Interviewer: What is the target, and where does the binder sit?

Designer: It is a KEOPS complex subunit from Thermococci, possibly just one domain. The binder, an antibody Fv, sits against helices, a loop and a little strand, a surface that mixes charged and hydrophobic side chains.

Interviewer: The target sequence is: MEVKARVEIVWHYGDDAKARAIAEAIQVDNESMPEELKKSLNVQTRWVDGDVITKVKYSGEIDTLIKALDDIVFSVKIAEDSVEV

The starting antibody is: VH: EVQLVQSGAEVKKPGASVKVSCEASGYTFIYHTINWVRQATGQGPEWMGWMKPHSGWTGYAQKFQGRVTLTGDTSISTAYMELSSLRSEDTAVYYCARVIIYPGLSGVGPLDLWGRGTLVTVSS VL: DIVMTQSPSILSASVGDRVTITCRASQTVSTYLAWYQQKPAEAPKLLIYKASTLQSGVPSRFSGSGSGTEFTLTISSLQPDDFGIYYCQQYDGSSGNFGQGTKVEIK

This is the structural model for those sequences.
Amino acid sequence: MEVKARVEIVWHYGDDAKARAIAEAIQVDNESMPEELKKSLNVQTRWVDGDVITKVKYSGEIDTLIKALDDIVFSVKIAEDSVEV
Amino acid sequence: EVQLVQSGAEVKKPGASVKVSCEASGYTFIYHTINWVRQATGQGPEWMGWMKPHSGWTGYAQKFQGRVTLTGDTSISTAYMELSSLRSEDTAVYYCARVIIYPGLSGVGPLDLWGRGTLVTVSS
Amino acid sequence: DIVMTQSPSILSASVGDRVTITCRASQTVSTYLAWYQQKPAEAPKLLIYKASTLQSGVPSRFSGSGSGTEFTLTISSLQPDDFGIYYCQQYDGSSGNFGQGTKVEIK
Repeated sequence: MEVKARVEIVWHYGDDAKARAIAEAIQVDNESMPEELKKSLNVQTRWVDGDVITKVKYSGEIDTLIKALDDIVFSVKIAEDSVEV
Repeated sequence: EVQLVQSGAEVKKPGASVKVSCEASGYTFIYHTINWVRQATGQGPEWMGWMKPHSGWTGYAQKFQGRVTLTGDTSISTAYMELSSLRSEDTAVYYCARVIIYPGLSGVGPLDLWGRGTLVTVSS
Repeated sequence: DIVMTQSPSILSASVGDRVTITCRASQTVSTYLAWYQQKPAEAPKLLIYKASTLQSGVPSRFSGSGSGTEFTLTISSLQPDDFGIYYCQQYDGSSGNFGQGTKVEIK
């Protein structure tokens, strides 16, 4: 099933240092995306006022979007665990 | 101790399949992607593919597409590489290796932890 | 597919020498490049990633530089323990291809 999607995910941490650390970790990961995936998927992560904001623009097969979103959320989980140490 | 422990050496005939296991310990298995790399005697390493234990998502080098299957079992922190339709040129040491940081939407990355390797010999 | 080419293939040097190994990518890999050392009968060992970041536990005499298609591994003062084969690996996106290797022999 082909889809066109725009997704915005906001994580509310209420702590600028934490939000920055997480967003910076996620931004490095996004830059290593496979070239084939970059043709259909744009992901940008930033931080502002204690929030992490990820914006996703996608056009392609729905299964790929689901995997990508799952991966993005999981990456944030990993970054959260790293910062709390 | 942080380690990857691989299954023992295998001797196979042409046309057979081999399945190599790679058990992780000392770190959170699902937080890292596993890559598989092989190396024939006197040759450089040859990247085969990656598997993300969290989701089961895989990517394969084009050379091995259709012959290699990478899987994992998170209940026992173990990754597997199965190579089918073996030929003599598949004789090599097969390594599993962990990516140092979660590679995001990619499966490849710097490999900071390696198994000791599993020798697979294919001979008639 | 991205081809990684190393030079030289073999390098002979004395203890204390400054050693430089180069790695060229067939297309840009940005800074997604790692360096490994491999000793006989061992798995490769990560030295440097992201072109210039030193892996934990690796001596500071190792350094890396470069971006795009040209990369350099430098050993500032070669030690007896540094003999072996060195490999670069790109990890930009869809593949993780290695160079063919550079053997460092100590005179």

How should we read the results?

Designer: All structures and outcomes are computational predictions, judged at the interface, with nothing measured. Numbering runs sequentially along each chain, not by an antibody scheme. Each mutant is made from and compared with the incumbent, the best design so far.

Interviewer: What does heavy-chain K to Y at position 52 do?

Designer: It is predicted to destabilize the complex severely. This CDR-H2 lysine rests against target D71 and forms a salt bridge with it. The mutant cannot be placed reliably, so its contacts are unknown, but losing the charge pair is a plausible cause.

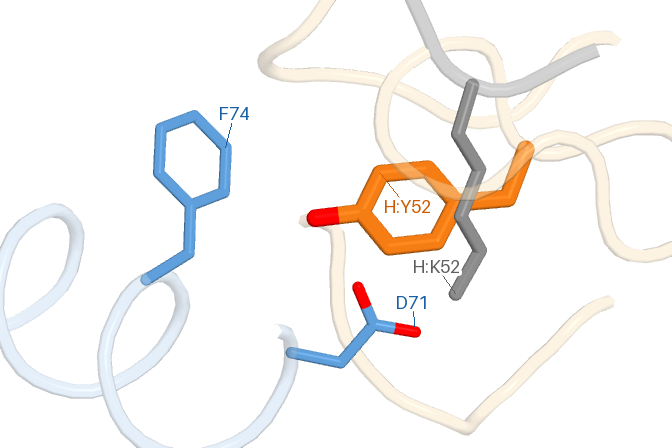
Heavy-chain K to Y at position 52 near target D71 and F74, with the old side chain gray, the new one orange and target residues blue. Dashes in these pictures mark polar contacts in a single prediction; some don't hold up in repeat predictions, and the text doesn't count them.

Interviewer: And heavy-chain K to D at position 52?

Designer: The modelled interaction gets far weaker, so lysine stays. Again there is no trustworthy structure. Aspartate would put a negative charge beside target D71, presumably turning attraction into repulsion.

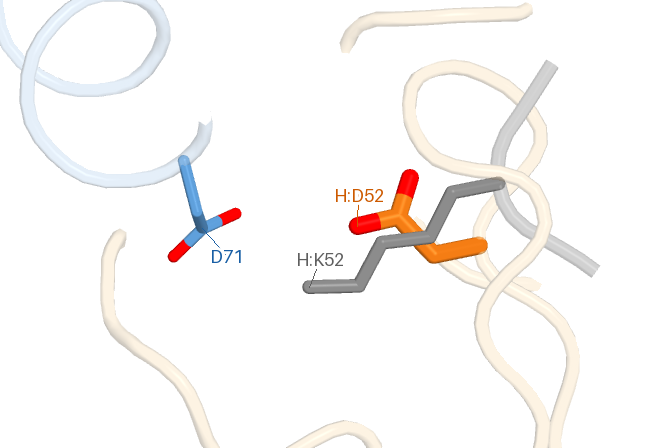
Heavy-chain K to D at position 52, with target D71.

Interviewer: What about heavy-chain G to A at position 104, in CDR-H3?

Designer: That is predicted to boost binding greatly, and the mutant becomes the incumbent. Both residues only graze target D29, D71 and S75, but their neighbors shift. Heavy-chain L105 trades packing against target D71 for a backbone hydrogen bond to it, and reaches the hydrophobic target residues L41 and V43. Two hydrogen bonds disappear, from heavy-chain P103 to target S32 and from light-chain Y32 to target E31. Alanine is less flexible than glycine and may settle the loop into a better shape.

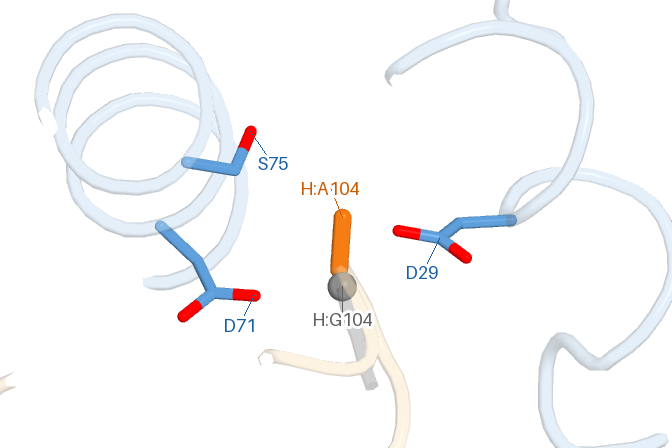
Heavy-chain G to A at position 104, with target D29, D71 and S75.

Interviewer: How does heavy-chain I to L at position 30 fare?

Designer: It is predicted to be neutral, and the incumbent stands. In CDR-H1, isoleucine packs against target F74, whereas leucine only brushes it. That contact apparently has some slack.

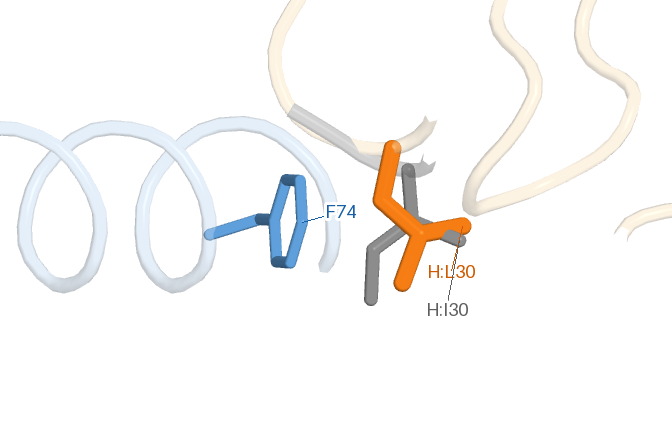
Heavy-chain I to L at position 30, beside target F74.

Interviewer: What happens with light-chain D to F at position 92?

Designer: The modelled interface improves, and the substitution is carried forward. This CDR-L3 aspartate hardly reaches target E31 and S32, while phenylalanine lies against both. In the starting model the aspartate also sits near target E35, so the gain may combine added packing with relief of charge repulsion. Heavy-chain L105 picks up target V28 as well.

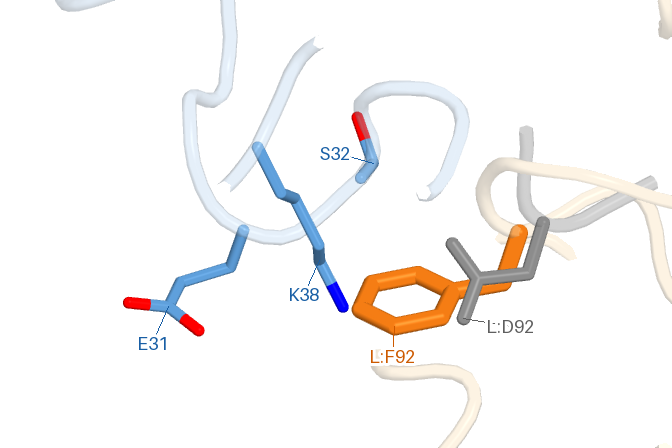
Light-chain D to F at position 92, with target E31, S32 and K38.

Interviewer: And heavy-chain Y to S at position 102?

Designer: It is predicted to diminish binding and is dropped. This CDR-H3 tyrosine hydrogen-bonds to target D71 and lies along the target helix over D71, F74, S75 and I78. Serine has a hydroxyl too, but seems too short to use it, and makes no lasting contact.

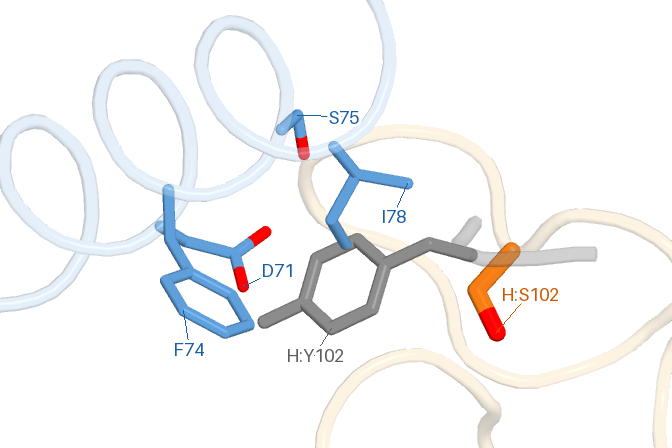
Heavy-chain Y to S at position 102, with target D71, F74, S75 and I78.

Interviewer: What comes of pairing heavy-chain P to N at position 103 with heavy-chain S to R at position 106?

Designer: Together they are predicted to stabilize the complex, giving a new incumbent. Position 103 only skims target D71 either way. At 106, serine scarcely meets target P34, whereas the longer arginine packs against target S32 and hydrogen-bonds to its backbone and side chain. Heavy-chain L105 lets go of target L41 and V43. The arginine's bonds are a tempting explanation, but neither substitution appears alone, so the credit belongs to the pair.

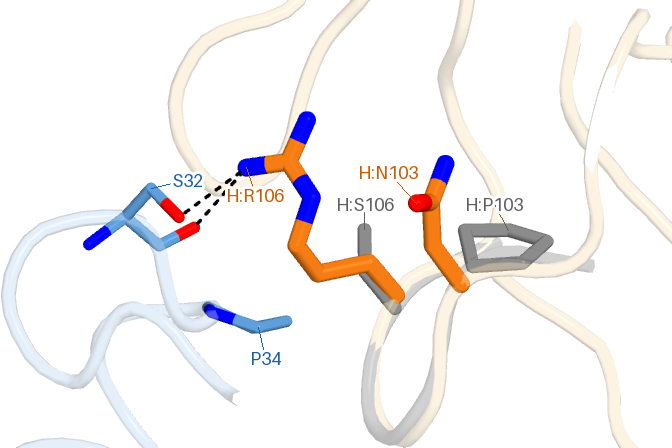
Heavy-chain S to R at position 106 and P to N at position 103, with target S32 and P34.

Interviewer: How about heavy-chain Y to F at position 102 with light-chain F to S at position 92?

Designer: The modelled interface deteriorates sharply, and neither is kept. Heavy-chain F102 preserves the packing along the helix but has no hydroxyl to bond with target D71. Light-chain S92 gives up most of the contact with target E31 and S32. Elsewhere, heavy-chain W57 loses target L37. Either substitution, or both, could be responsible.

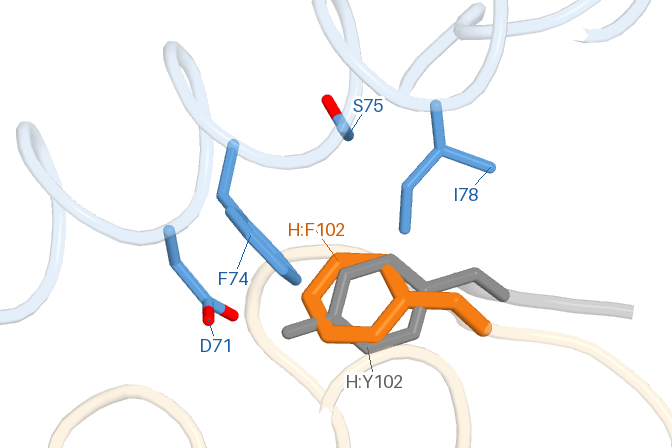
Heavy-chain Y to F at position 102, with target D71, F74, S75 and I78.

Interviewer: What does heavy-chain L to R at position 105 do?

Designer: It is predicted to be strongly deleterious, so leucine remains. Leucine nestles among target V28, M33, A68 and I72, with its backbone bonded to target D71. Arginine keeps M33 and I72, reaches target D29 and hydrogen-bonds to target N30, but loses the rest. A charged side chain probably suits this hydrophobic patch poorly.

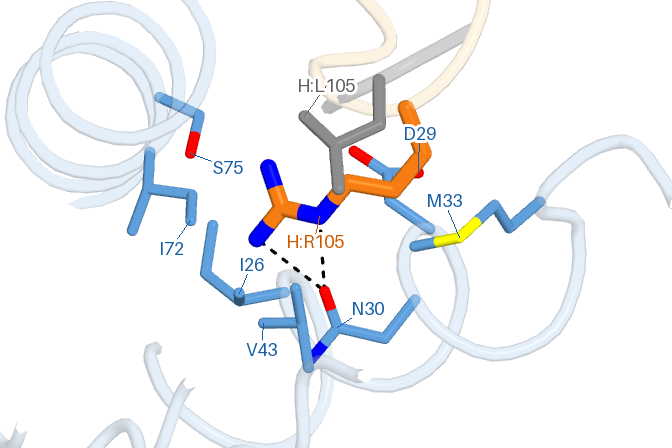
Heavy-chain L to R at position 105, with target residues including D29, N30, M33 and I72.

Interviewer: And heavy-chain Y to I at position 31 with heavy-chain L to M at position 105?

Designer: The modelled interaction gets weaker, and the incumbent holds. In CDR-H1, Y31 covers target F74, I78 and D81 and hydrogen-bonds to D81; isoleucine retains only I78. Methionine keeps all of leucine's contacts and adds packing with target L41 and D71. That points toward position 31, though the pair cannot establish it.

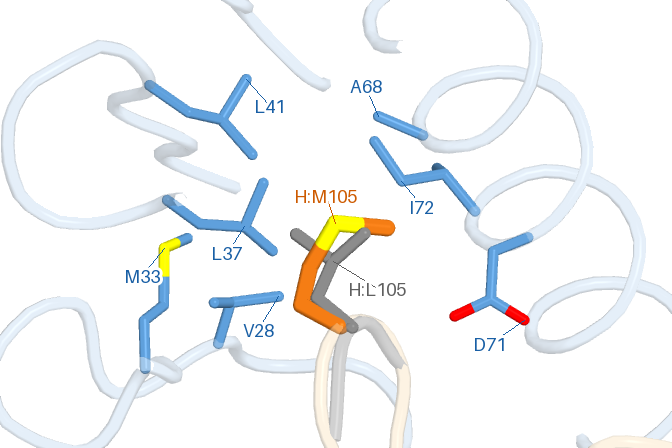
Heavy-chain L to M at position 105, with target residues including V28, M33, L41, A68 and I72.

Interviewer: What about heavy-chain Y to M at position 31 with heavy-chain L to Y at position 105?

Designer: This mutant is predicted to destabilize the complex and is set aside. Methionine holds target F74 and I78 but loses D81. The new tyrosine keeps the backbone bond to target D71, bonds to target N30 and spreads onto target D29, L37, L41 and V43, while leaving V28 and A68. Light-chain Y32 loses its hold on target D29. A wider footprint at one position does not guarantee a better design.

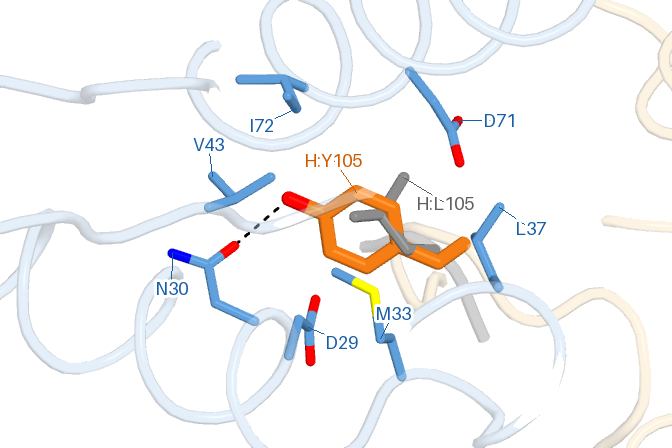
Heavy-chain L to Y at position 105, with target residues including D29, N30, M33, L37 and V43.

Interviewer: How does heavy-chain Y to F at position 102 fare with heavy-chain L to H at position 105?

Designer: The pair is predicted to diminish binding, so both are dropped. Phenylalanine keeps the ring packing, while histidine moves away from target V28 and A68 and bonds to target N30. Both positions lose their hydrogen bonds to target D71. New bonds from heavy-chain N103 and A104 to target D29 apparently fail to compensate.

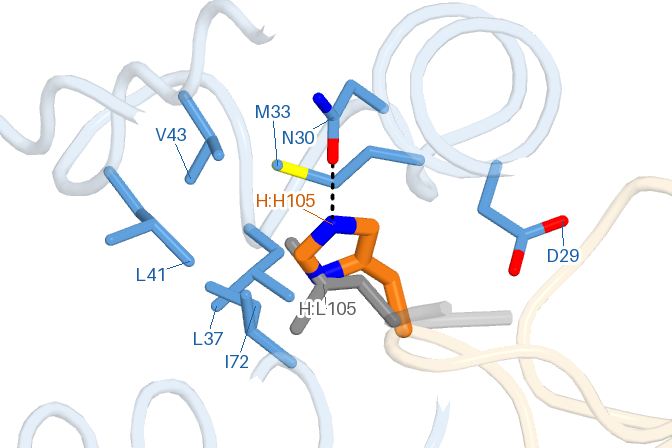
Heavy-chain L to H at position 105, with target residues including D29, N30, M33, V43 and I72.

Interviewer: What happens with heavy-chain A to Y at position 104?

Designer: The modelled interface deteriorates, and alanine stays. Alanine lightly touches target V28, D71, I72 and S75, whereas tyrosine presses against target I26, Q27, V28, I72 and S75. Light-chain Y32 loses packing with target D29, but contacts mostly increase and do not explain the result. The ring may be too bulky here.

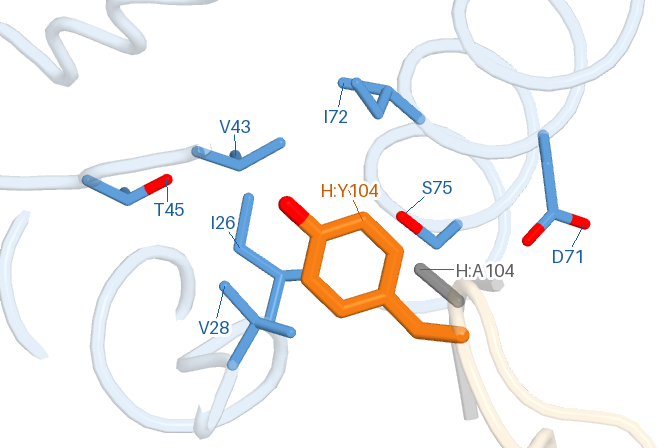
Heavy-chain A to Y at position 104, with target residues including I26, V28, I72 and S75.

Interviewer: And heavy-chain Y to G at position 102?

Designer: It is predicted to be deleterious and is not kept. The bond to target D71 and the packing along the helix vanish, leaving a faint touch on target A25. As with serine, the missing ring and hydrogen bond are the likely cost.

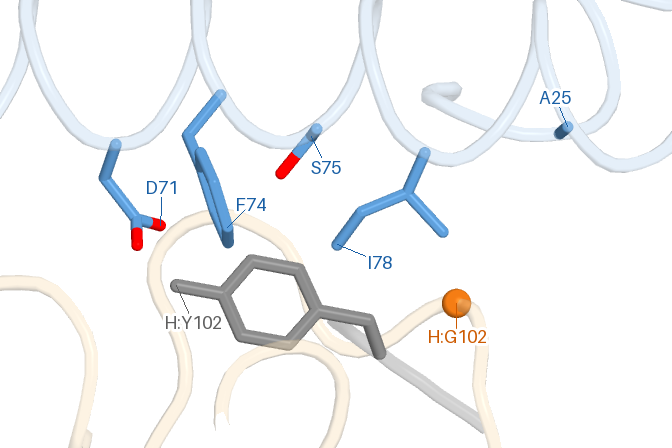
Heavy-chain Y to G at position 102, with target A25, D71, F74, S75 and I78.

Interviewer: What about heavy-chain Y to R at position 102?

Designer: The modelled interaction gets much weaker, so tyrosine remains. Arginine might be expected to pair with target D71, but it turns to target A25 and bonds to its backbone, abandoning all of tyrosine's contacts. Heavy-chain L105 also loses target V28. Length and positive charge seem no replacement for a ring lying along the helix.

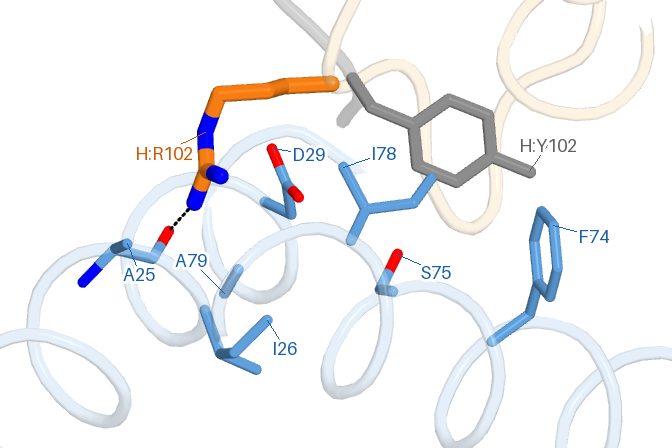
Heavy-chain Y to R at position 102, with target residues including A25, F74, S75 and I78.

Interviewer: What does heavy-chain A to T at position 104 do?

Designer: Predicted binding is essentially unchanged, and the incumbent stays. Threonine turns alanine's glancing contacts with target V28, I72 and S75 into packing, and hydrogen-bonds to S75 and the backbone of target I26. These additions bring no clear gain, perhaps because burying a hydroxyl costs about what its bonds return.

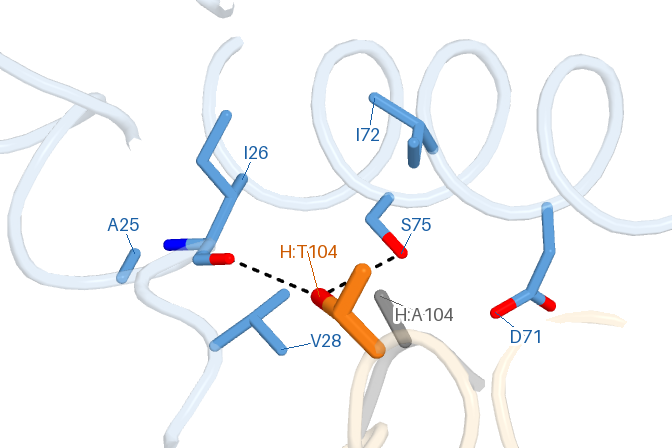
Heavy-chain A to T at position 104, with target residues including I26, V28, I72 and S75.

Interviewer: And heavy-chain Y to H at position 31?

Designer: It is predicted to be neutral, so tyrosine is retained. Histidine packs only against target I78, losing F74 and the bond to D81. The contacts do not explain this tolerance, which cautions against blaming position 31 alone in the earlier pairs.

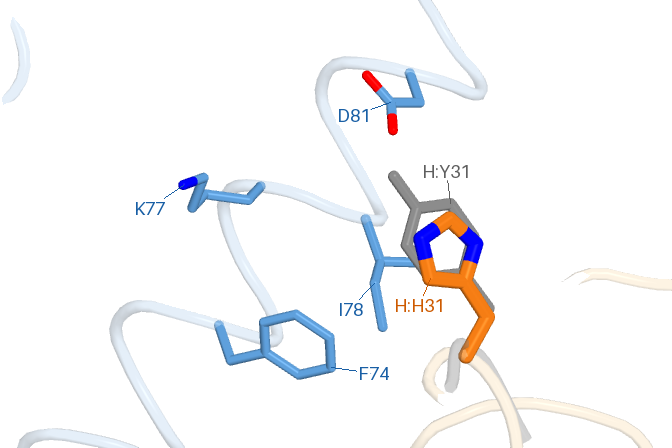
Heavy-chain Y to H at position 31, with target F74, K77, I78 and D81.

Interviewer: Which design is best overall?

Designer: It carries heavy-chain P to N at position 103, G to A at position 104 and S to R at position 106, plus light-chain D to F at position 92. Its interface is modelled with confidence, and it is predicted to bind far better than the start.

Its sequence is: VH: EVQLVQSGAEVKKPGASVKVSCEASGYTFIYHTINWVRQATGQGPEWMGWMKPHSGWTGYAQKFQGRVTLTGDTSISTAYMELSSLRSEDTAVYYCARVIIYNALRGVGPLDLWGRGTLVTVSS VL: DIVMTQSPSILSASVGDRVTITCRASQTVSTYLAWYQQKPAEAPKLLIYKASTLQSGVPSRFSGSGSGTEFTLTISSLQPDDFGIYYCQQYFGSSGNFGQGTKVEIK

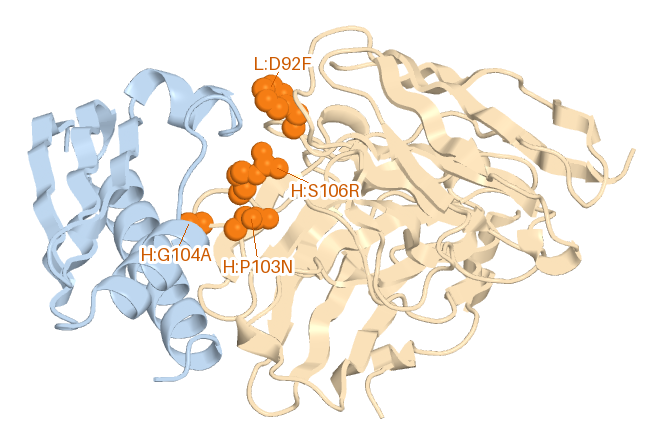
The final complex, with the target pale blue, the binder pale orange and side chains that differ from the start as orange spheres.

Interviewer: What does this target want from a binder?

Designer: The predictions favor surrounding target D71 with a positive charge from heavy-chain K52 and hydrogen bonds from heavy-chain Y102 and the backbone of heavy-chain L105. That tyrosine's ring covers target F74 and I78, while the leucine fits the hydrophobic patch around target M33 and I72. Heavy-chain H54 and W57 add helix contacts, though no mutant tests them.

They also favor a small side chain, alanine or threonine, at heavy-chain 104. Near target S32, they prefer phenylalanine to aspartate at light-chain 92, and heavy-chain R106 together with N103. Heavy-chain positions 30 and 31 tolerate leucine and histidine, respectively.

On the heavy chain, the predictions argue against losing the charge at 52, replacing tyrosine at 102, placing glycine or a bulky ring at 104, and putting arginine at 105. Methionine, tyrosine and histidine at 105 appear only in unfavorable pairs, so their individual effects remain open.